# Swaps in a nanobody against a YkgJ family protein

The target is an archaeal YkgJ family cysteine cluster protein.

Target sequence: MLSKKEIQKKLEKIYAKIPNFECKHCHECEGPIIWFKPEEIMIRDYLEKNNMQYIKWTKEEFQKNKNKCPYLKNDRCSIYPVRPIVCRLQGTTEDLPCKHNKKILLTKKQVDEIKKEYEQLLREVDGIGVIYSTKKYQ

Starting nanobody, numbered sequentially along the chain: QVQLVESGGGLVQAGGSLRLSCAASGFDIRYGLLAWYRQAPGKEREWVAAIDGFFSPTKYADSVKGRFTISRDNAKNTVYLQMNSLKPEDTAVYYCYVANSLDYWGQGTQVTVSA

Here is the predicted structure of the unmutated complex.
Amino acid sequence: MLSKKEIQKKLEKIYAKIPNFECKHCHECEGPIIWFKPEEIMIRDYLEKNNMQYIKWTKEEFQKNKNKCPYLKNDRCSIYPVRPIVCRLQGTTEDLPCKHNKKILLTKKQVDEIKKEYEQLLREVDGIGVIYSTKKYQ
Amino acid sequence: QVQLVESGGGLVQAGGSLRLSCAASGFDIRYGLLAWYRQAPGKEREWVAAIDGFFSPTKYADSVKGRFTISRDNAKNTVYLQMNSLKPEDTAVYYCYVANSLDYWGQGTQVTVSA
């Protein structure tokens, strides 16, 4: 079984394959986010080290906040360094487009390679994966 | 307006197979986690299987591992549950559920497994 440190290191290698682009902070693509155990380990460590709260919202709380992300503070993601993989992929690929970035930053082949590596990491970490989210599910 | 419509239920003998479908409209299944739940009469609803719409990891309840397979077809915006080696204890109403920004349930499809 991989240690927490090994899991974080493998996830960081996956993240290094995802290019950054300059987000315009329109907040139209934000809302409840789902992640799996590798991100949860990294997020929990970050929140603890920075004395930040682990936040989950009810459906009603999301509705009151126009379906924005609970970690959105002052128009910025307060957990940006440890944001889930889906948040990093948003706007880099055809399958998760951003209207403010029309340049394809990752080919389909590159996305498939990233998916394969992430899915392999999920299998090594949790044979029965637990779903984590900014939303409380029933 | 999101709709989840289950189909494919029915009566089958123990040891048989059924394939359930959950057709989604008003929602792109690539952006969410899709799950099957079931509820037998007089019992609480229980989770059966889940699949992530983008990354495709799958998870199964211990009671169905090795017998049930969840899959999806993004072009049809549809999630499937292949149920093999069915047992009478699999008898239940099966529900499709979306786990992301909105909590949507289908109306359910009846599966009855006779001895």

Every structure and effect described here comes from computational prediction, and none has been measured.

## F55L

With F55L, predicted affinity decreases relative to the starting design, our first reference. The nanobody's Phe55, in CDR2, rests against target Ile85, Lys115 and Tyr118, whereas the leucine variant cannot be placed reliably. Leucine is still hydrophobic, so the loss suggests that this site needs the ring's size or flat shape.

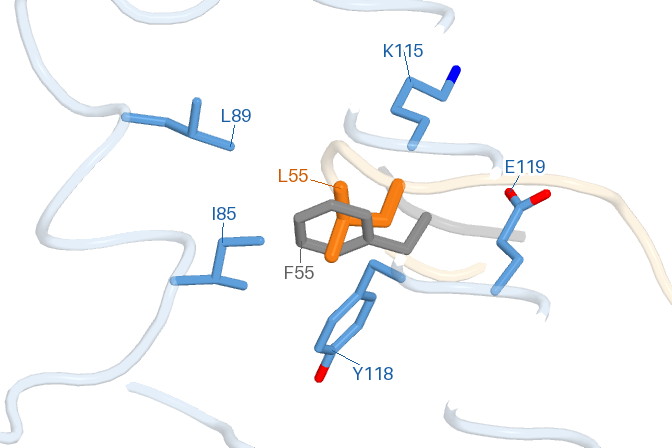
F55L near target Ile85, Lys115 and Tyr118, with the old side chain gray, the new one orange and target residues blue. Only one of the repeated predictions is pictured each time, with dashes for its possible hydrogen bonds; the text follows the consensus of the predictions, so the two can differ.

## A99L

A99L, in CDR3, leaves computed binding about level. Alanine and leucine both lie against target Tyr137. The nanobody's Ser56 gains a hydrogen bond to target Glu119, but its Tyr31 and Asn100 lose theirs to Asp95 and Lys135. These changes may offset each other, and the reference stays.

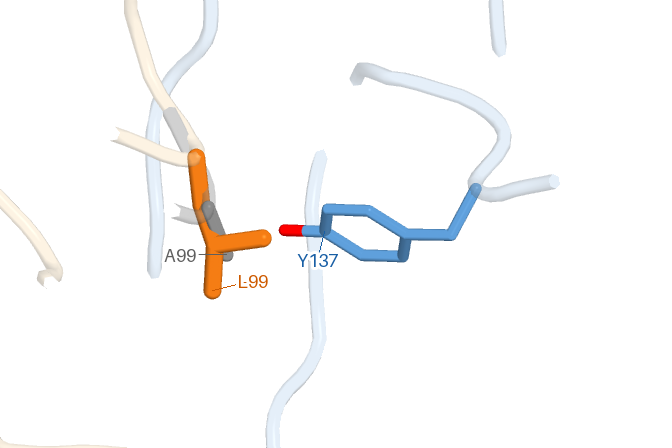
A99L beside target Tyr137.

## F55A + N100I

Predicted affinity falls with F55A + N100I. The variant has no dependable pose. Alanine removes the ring that met target Ile85, Lys115 and Tyr118, while isoleucine replaces a CDR3 asparagine whose backbone bonded to target Lys135. The result agrees with F55L, but either swap could contribute.

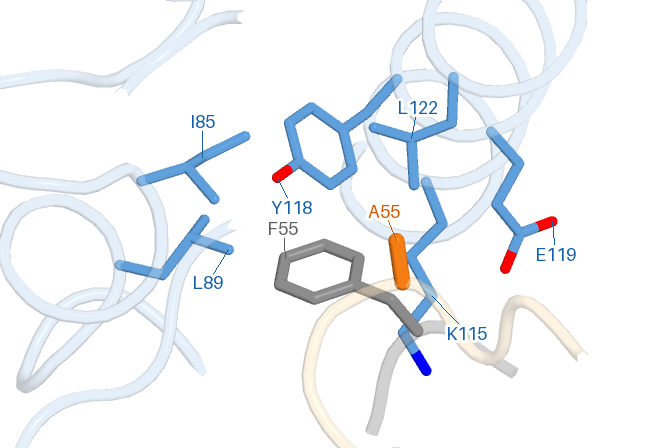
F55A near target Ile85, Lys115 and Tyr118, with the variant laid onto the earlier pose.

## L102K

L102K sends computed binding down. The nanobody's Leu102, in CDR3, only grazes target Lys135, and the model is unsure where the variant sits. Putting a positive charge beside that lysine could be unfavorable, although there is no trustworthy pose to confirm it.

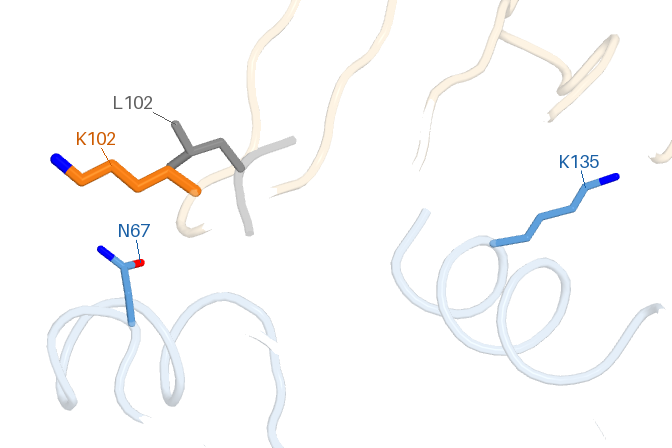
L102K near target Asn67 and Lys135.

## R30L + F54P

For R30L + F54P, predicted affinity decreases. In the reference, CDR1's Arg30 forms a salt bridge with target Asp95. CDR2's Phe54 contacts target Leu89, Leu96 and Lys115, and its backbone hydrogen-bonds to that lysine. The variant, whose placement is uncertain, gives up both a charge and a ring, and proline also constrains the loop. Their effects cannot be separated.

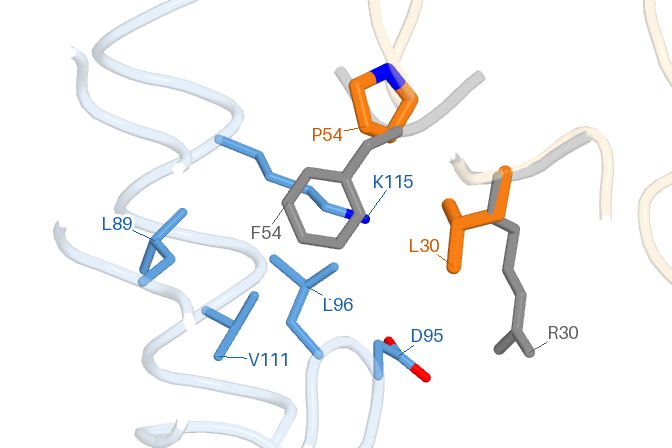
R30L + F54P near target Leu89, Asp95, Leu96 and Lys115, with the variant laid onto the earlier pose.

## Y97G + L102M

Computed binding goes down with Y97G + L102M. These CDR3 positions had only marginal contact with target Tyr137 and Lys135, respectively, and no convincing pose emerges after the swaps. Such light contacts explain little. Glycine might loosen the base of the loop, but the methionine could also be responsible.

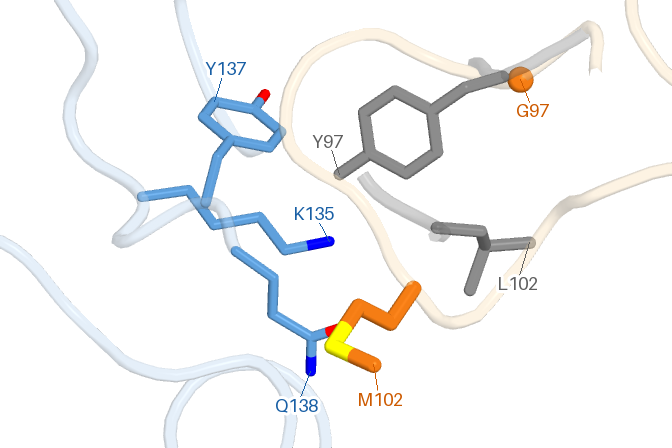
Y97G + L102M near target Lys135, Tyr137 and Gln138, with the variant laid onto the earlier pose.

## N100G

N100G makes essentially no difference to predicted affinity. The nanobody adopts a different pose, in which Gly100 brushes target Ile34, Trp35 and Phe36 in place of the old backbone bond to Lys135. The asparagine side chain seems dispensable at this stage, but removing it brings no advantage, so the reference is kept.

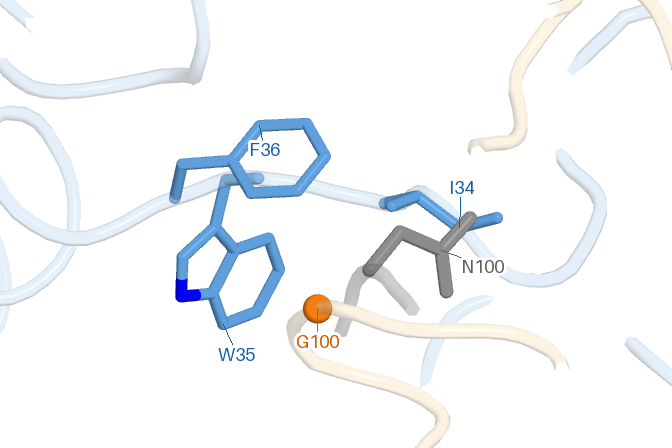
N100G near target Ile34, Trp35 and Phe36, with the old binder laid onto the new pose.

## D103N

Predicted affinity falls with D103N. CDR3's Asp103 forms a salt bridge with target Lys135, and the asparagine variant cannot be positioned with confidence. Asparagine has nearly the same shape but no charge, which suggests that the charge helps hold this pose along a lysine-rich stretch of the target.

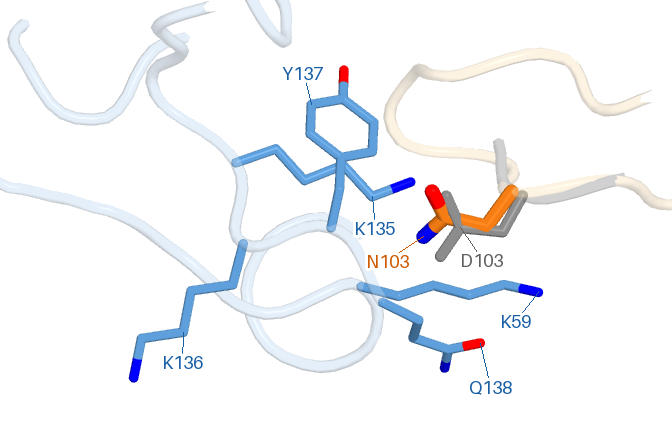
D103N near target Lys135 and Lys136, with the variant laid onto the earlier pose.

## Y31I + A99D

Under Y31I + A99D, computed binding holds roughly steady. The variant's pose, however, is unreliable. In the reference, Tyr31 of CDR1 bonds to the backbone of target Asp95 and leans on Leu96, while Ala99 meets target Tyr137. The contacts do not explain why replacing both costs so little, and neither swap is carried forward.

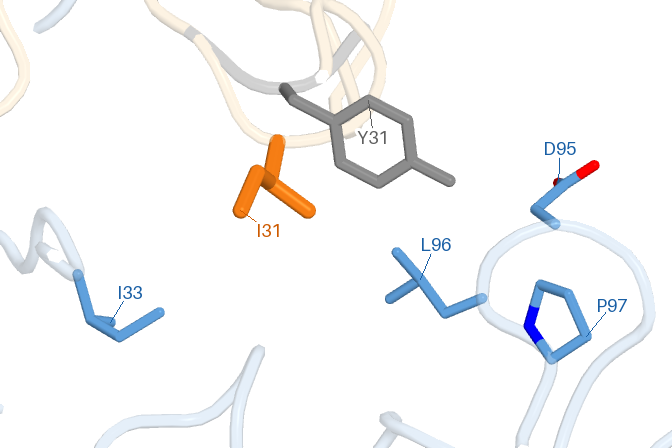
Y31I near target Asp95, Leu96 and Pro97.

## Y97F

With Y97F, predicted affinity increases. The nanobody's Tyr97 only skimmed target Tyr137, and Phe97 makes no consistent target contact, so the benefit of dropping the hydroxyl is probably indirect.

The pose shifts. The nanobody's Tyr31 now hydrogen-bonds to target Gln90 instead of Asp95, its Asn100 trades the Lys135 bond for contact with Pro32, and its Leu102 reaches target Lys59. Its Pro57 leaves target Phe36. This variant becomes the reference.

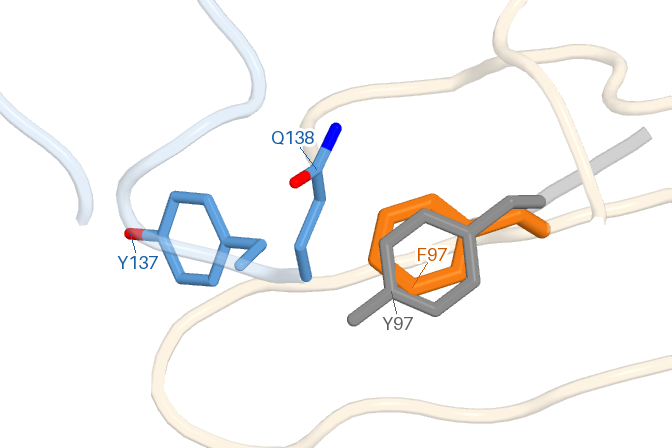
Y97F near target Tyr137 and Gln138.

## P57I + K59S

Computed binding goes up with P57I + K59S, both in CDR2. Pro57 lay against target Glu119 and Ile131, whereas Ile57 meets the helix bearing Lys115, Tyr118 and Glu119. At nanobody position 59, lysine and serine alike touch the target only lightly, around Ile128 and Gly129.

In the shifted pose, the backbones of the nanobody's Phe55 and Thr58 bond to target Lys115 and Arg123, and its Phe54 exchanges side-chain contact with Lys115 for Val111. Removing proline may let the loop settle along the helix, but neither swap is tested alone. Both enter the reference.

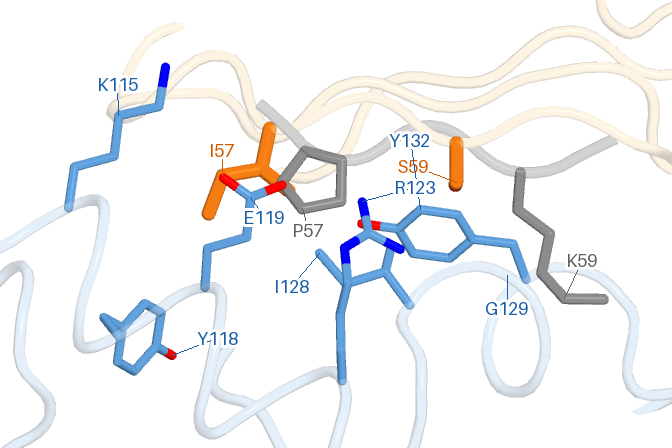
P57I + K59S near target Lys115, Tyr118, Glu119, Ile128 and Gly129.

## D52L

Predicted affinity rises sharply with D52L. In the reference, Asp52 of CDR2 makes scant contact with target Phe36, while leucine fits against the ring. A charged carboxylate is costly to shield from water, so a hydrocarbon side chain probably suits this spot better.

The nanobody's Phe54 also regains contact with target Lys115 and takes over the backbone bond from Phe55, while Ile57 loses touch with that lysine. Its Asn100 meets target Pro32. The swap is carried forward into a new reference.

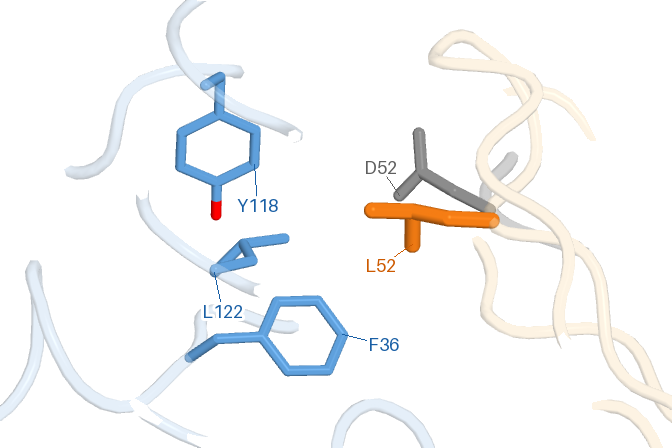
D52L near target Phe36, Tyr118 and Leu122.

## I57M

I57M lowers predicted affinity. The nanobody's Ile57 rests on target Glu119. Methionine keeps that contact, adds a backbone bond there, and extends to Leu122, Arg123 and Ile131. However, the nanobody's Phe55 loses target Leu89, and its Thr58 loses the bond to Arg123. The longer side chain may gain its contacts at its neighbors' expense, so isoleucine stays.

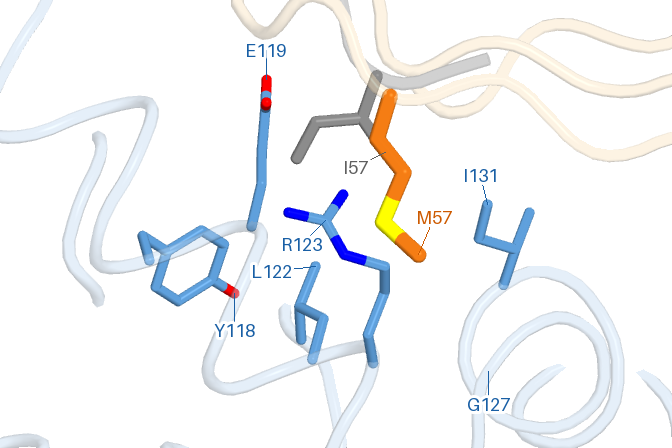
I57M near target Glu119, Leu122, Arg123 and Ile131.

## F54L

Computed binding goes down steeply with F54L. The nanobody's Phe54 spans target Leu89, Thr93, Asp95, Leu96, Val111 and Lys115, with a backbone bond to the last. Leucine reaches only Val86 and Leu89. As the pose shifts, the nanobody's Arg30 leaves target Leu96 and its Ser101 loses a backbone bond with Ile33. The smaller side chain apparently cannot fill this largely nonpolar pocket as the ring does.

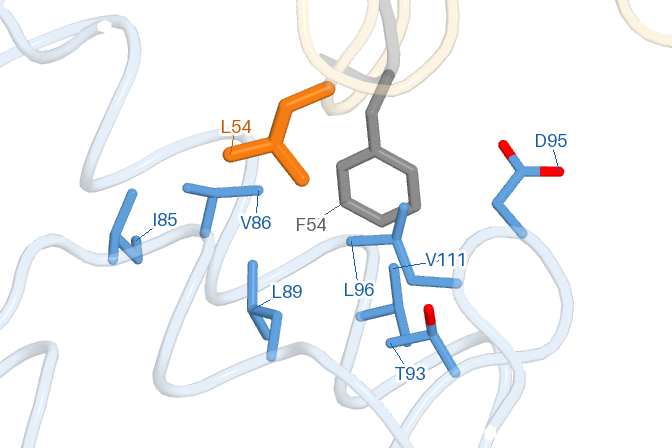
F54L near target Val86, Leu89, Thr93, Leu96 and Val111.

## F54L + D103G

With F54L + D103G, predicted affinity decreases. The drop from the reference is smaller than with F54L alone. Here Leu54 contacts target Val86, Leu96 and Lys115 and keeps the backbone bond, though it still covers less than phenylalanine.

Asp103, whose salt bridge in the reference is with target Lys136, gives way to a glycine that bonds through its backbone to target Lys59 and Tyr137. The pose shifts, and CDR3 loses contacts with target Ile33. Glycine may permit a partly compensating arrangement, but the reference stands.

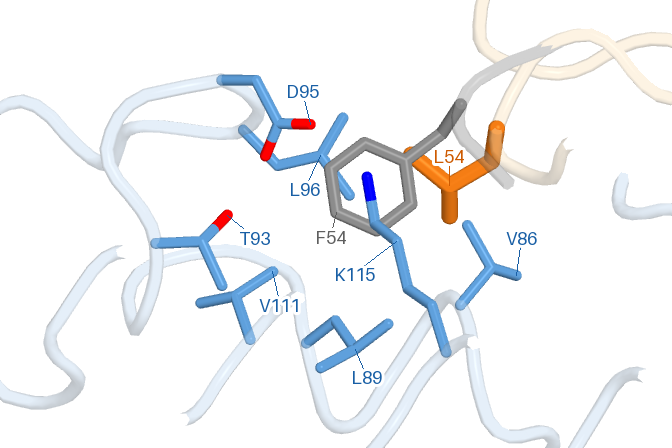
F54L near target Val86, Leu96 and Lys115.

## L33K + S59R

L33K + S59R brings a large fall in predicted affinity. CDR1's Leu33 sits against target Ile34 and Tyr132, whereas lysine meets Tyr137 in a shifted pose. Ser59 grazed target Tyr132, and arginine merely skims Ile128 and Gly129. The nanobody's Trp47 also loses Tyr132, and its Thr58 loses the Arg123 bond. Adding charges near this hydrophobic patch is a plausible cause, though neither swap is isolated.

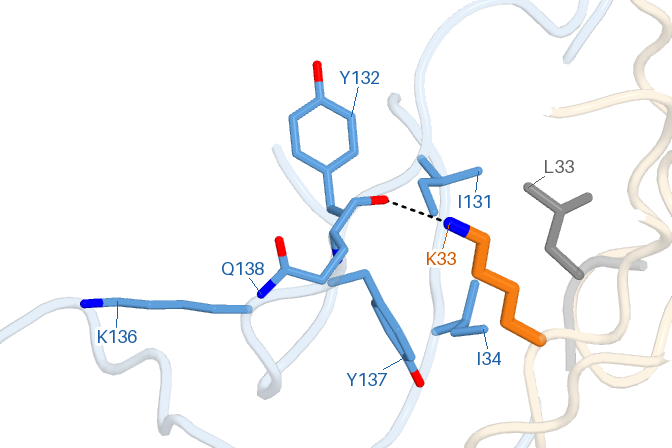
L33K near target Ile34, Tyr132 and Tyr137.

## Y31S + N100M

Predicted affinity decreases substantially with Y31S + N100M. The nanobody's Tyr31 contacts target Val86, Gln90 and Leu96 and hydrogen-bonds to the glutamine, but serine makes no lasting contact. Asn100 lay against target Pro32 and Ile33, while methionine is only loosely near Pro32 and Lys135. The pose shifts, and a regained salt bridge from the nanobody's Arg30 to target Asp95 does not make up the loss. Either swap, or both, could be responsible.

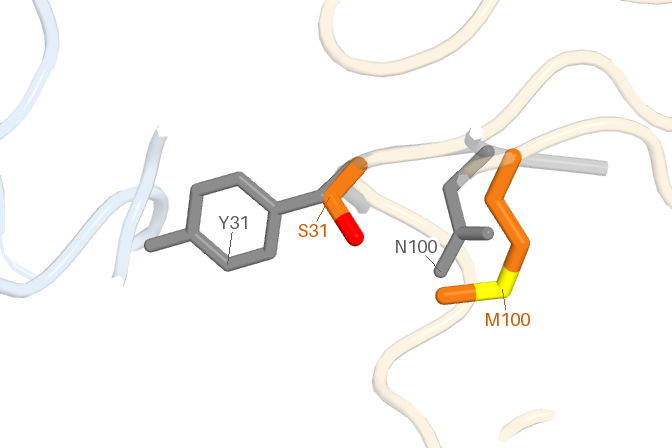
Y31S + N100M, with the old binder laid onto the new pose and no target residue close enough to draw.

## The best design

The final reference carries D52L + P57I + K59S + Y97F. Its predicted affinity is far higher than that of the starting design, and its interface is modelled with confidence.

Final sequence: QVQLVESGGGLVQAGGSLRLSCAASGFDIRYGLLAWYRQAPGKEREWVAAILGFFSITSYADSVKGRFTISRDNAKNTVYLQMNSLKPEDTAVYYCFVANSLDYWGQGTQVTVSA

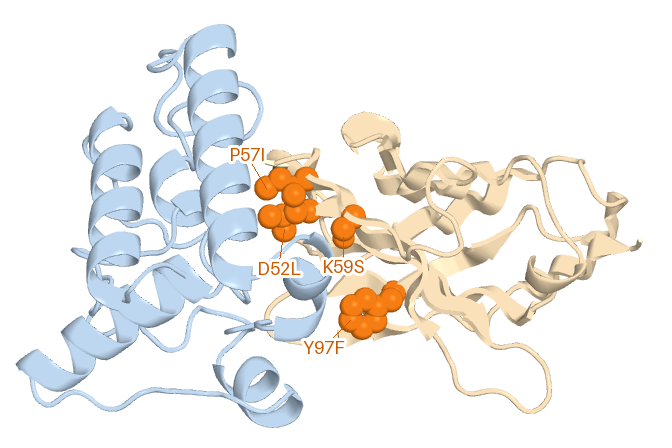
The whole final complex, with the target pale blue, the nanobody pale orange and the changed side chains as orange spheres.

## What this target wants from a binder

The predictions favor a hydrophobic CDR2. The nanobody's Phe54 fills the pocket around target Leu89, Leu96 and Val111, its Phe55 lies against Ile85 and Tyr118, and its Leu52 covers Phe36. At position 57, isoleucine beside target Glu119 is preferred to methionine. Phenylalanine is favored over tyrosine at nanobody position 97, probably indirectly.

Around this core, the modelled nanobody uses Tyr31 to bond with target Gln90, and Leu33 and Trp47 to cover Tyr132. In CDR3, Ser101 hydrogen-bonds to the backbone of target Ile33, Leu102 meets Lys59 and Phe62, and Asp103 pairs with Lys136. Support for these choices is weaker, since it comes from contacts, paired swaps or an earlier pose.

The predictions argue against shrinking the rings at nanobody positions 54 and 55, leaving aspartate at 52, or adding positive charge at 33 and 59 together. In the starting pose, they also disfavor lysine at 102 and asparagine at 103. Extra contacts at one position are worth pursuing only if the rest of the interface holds.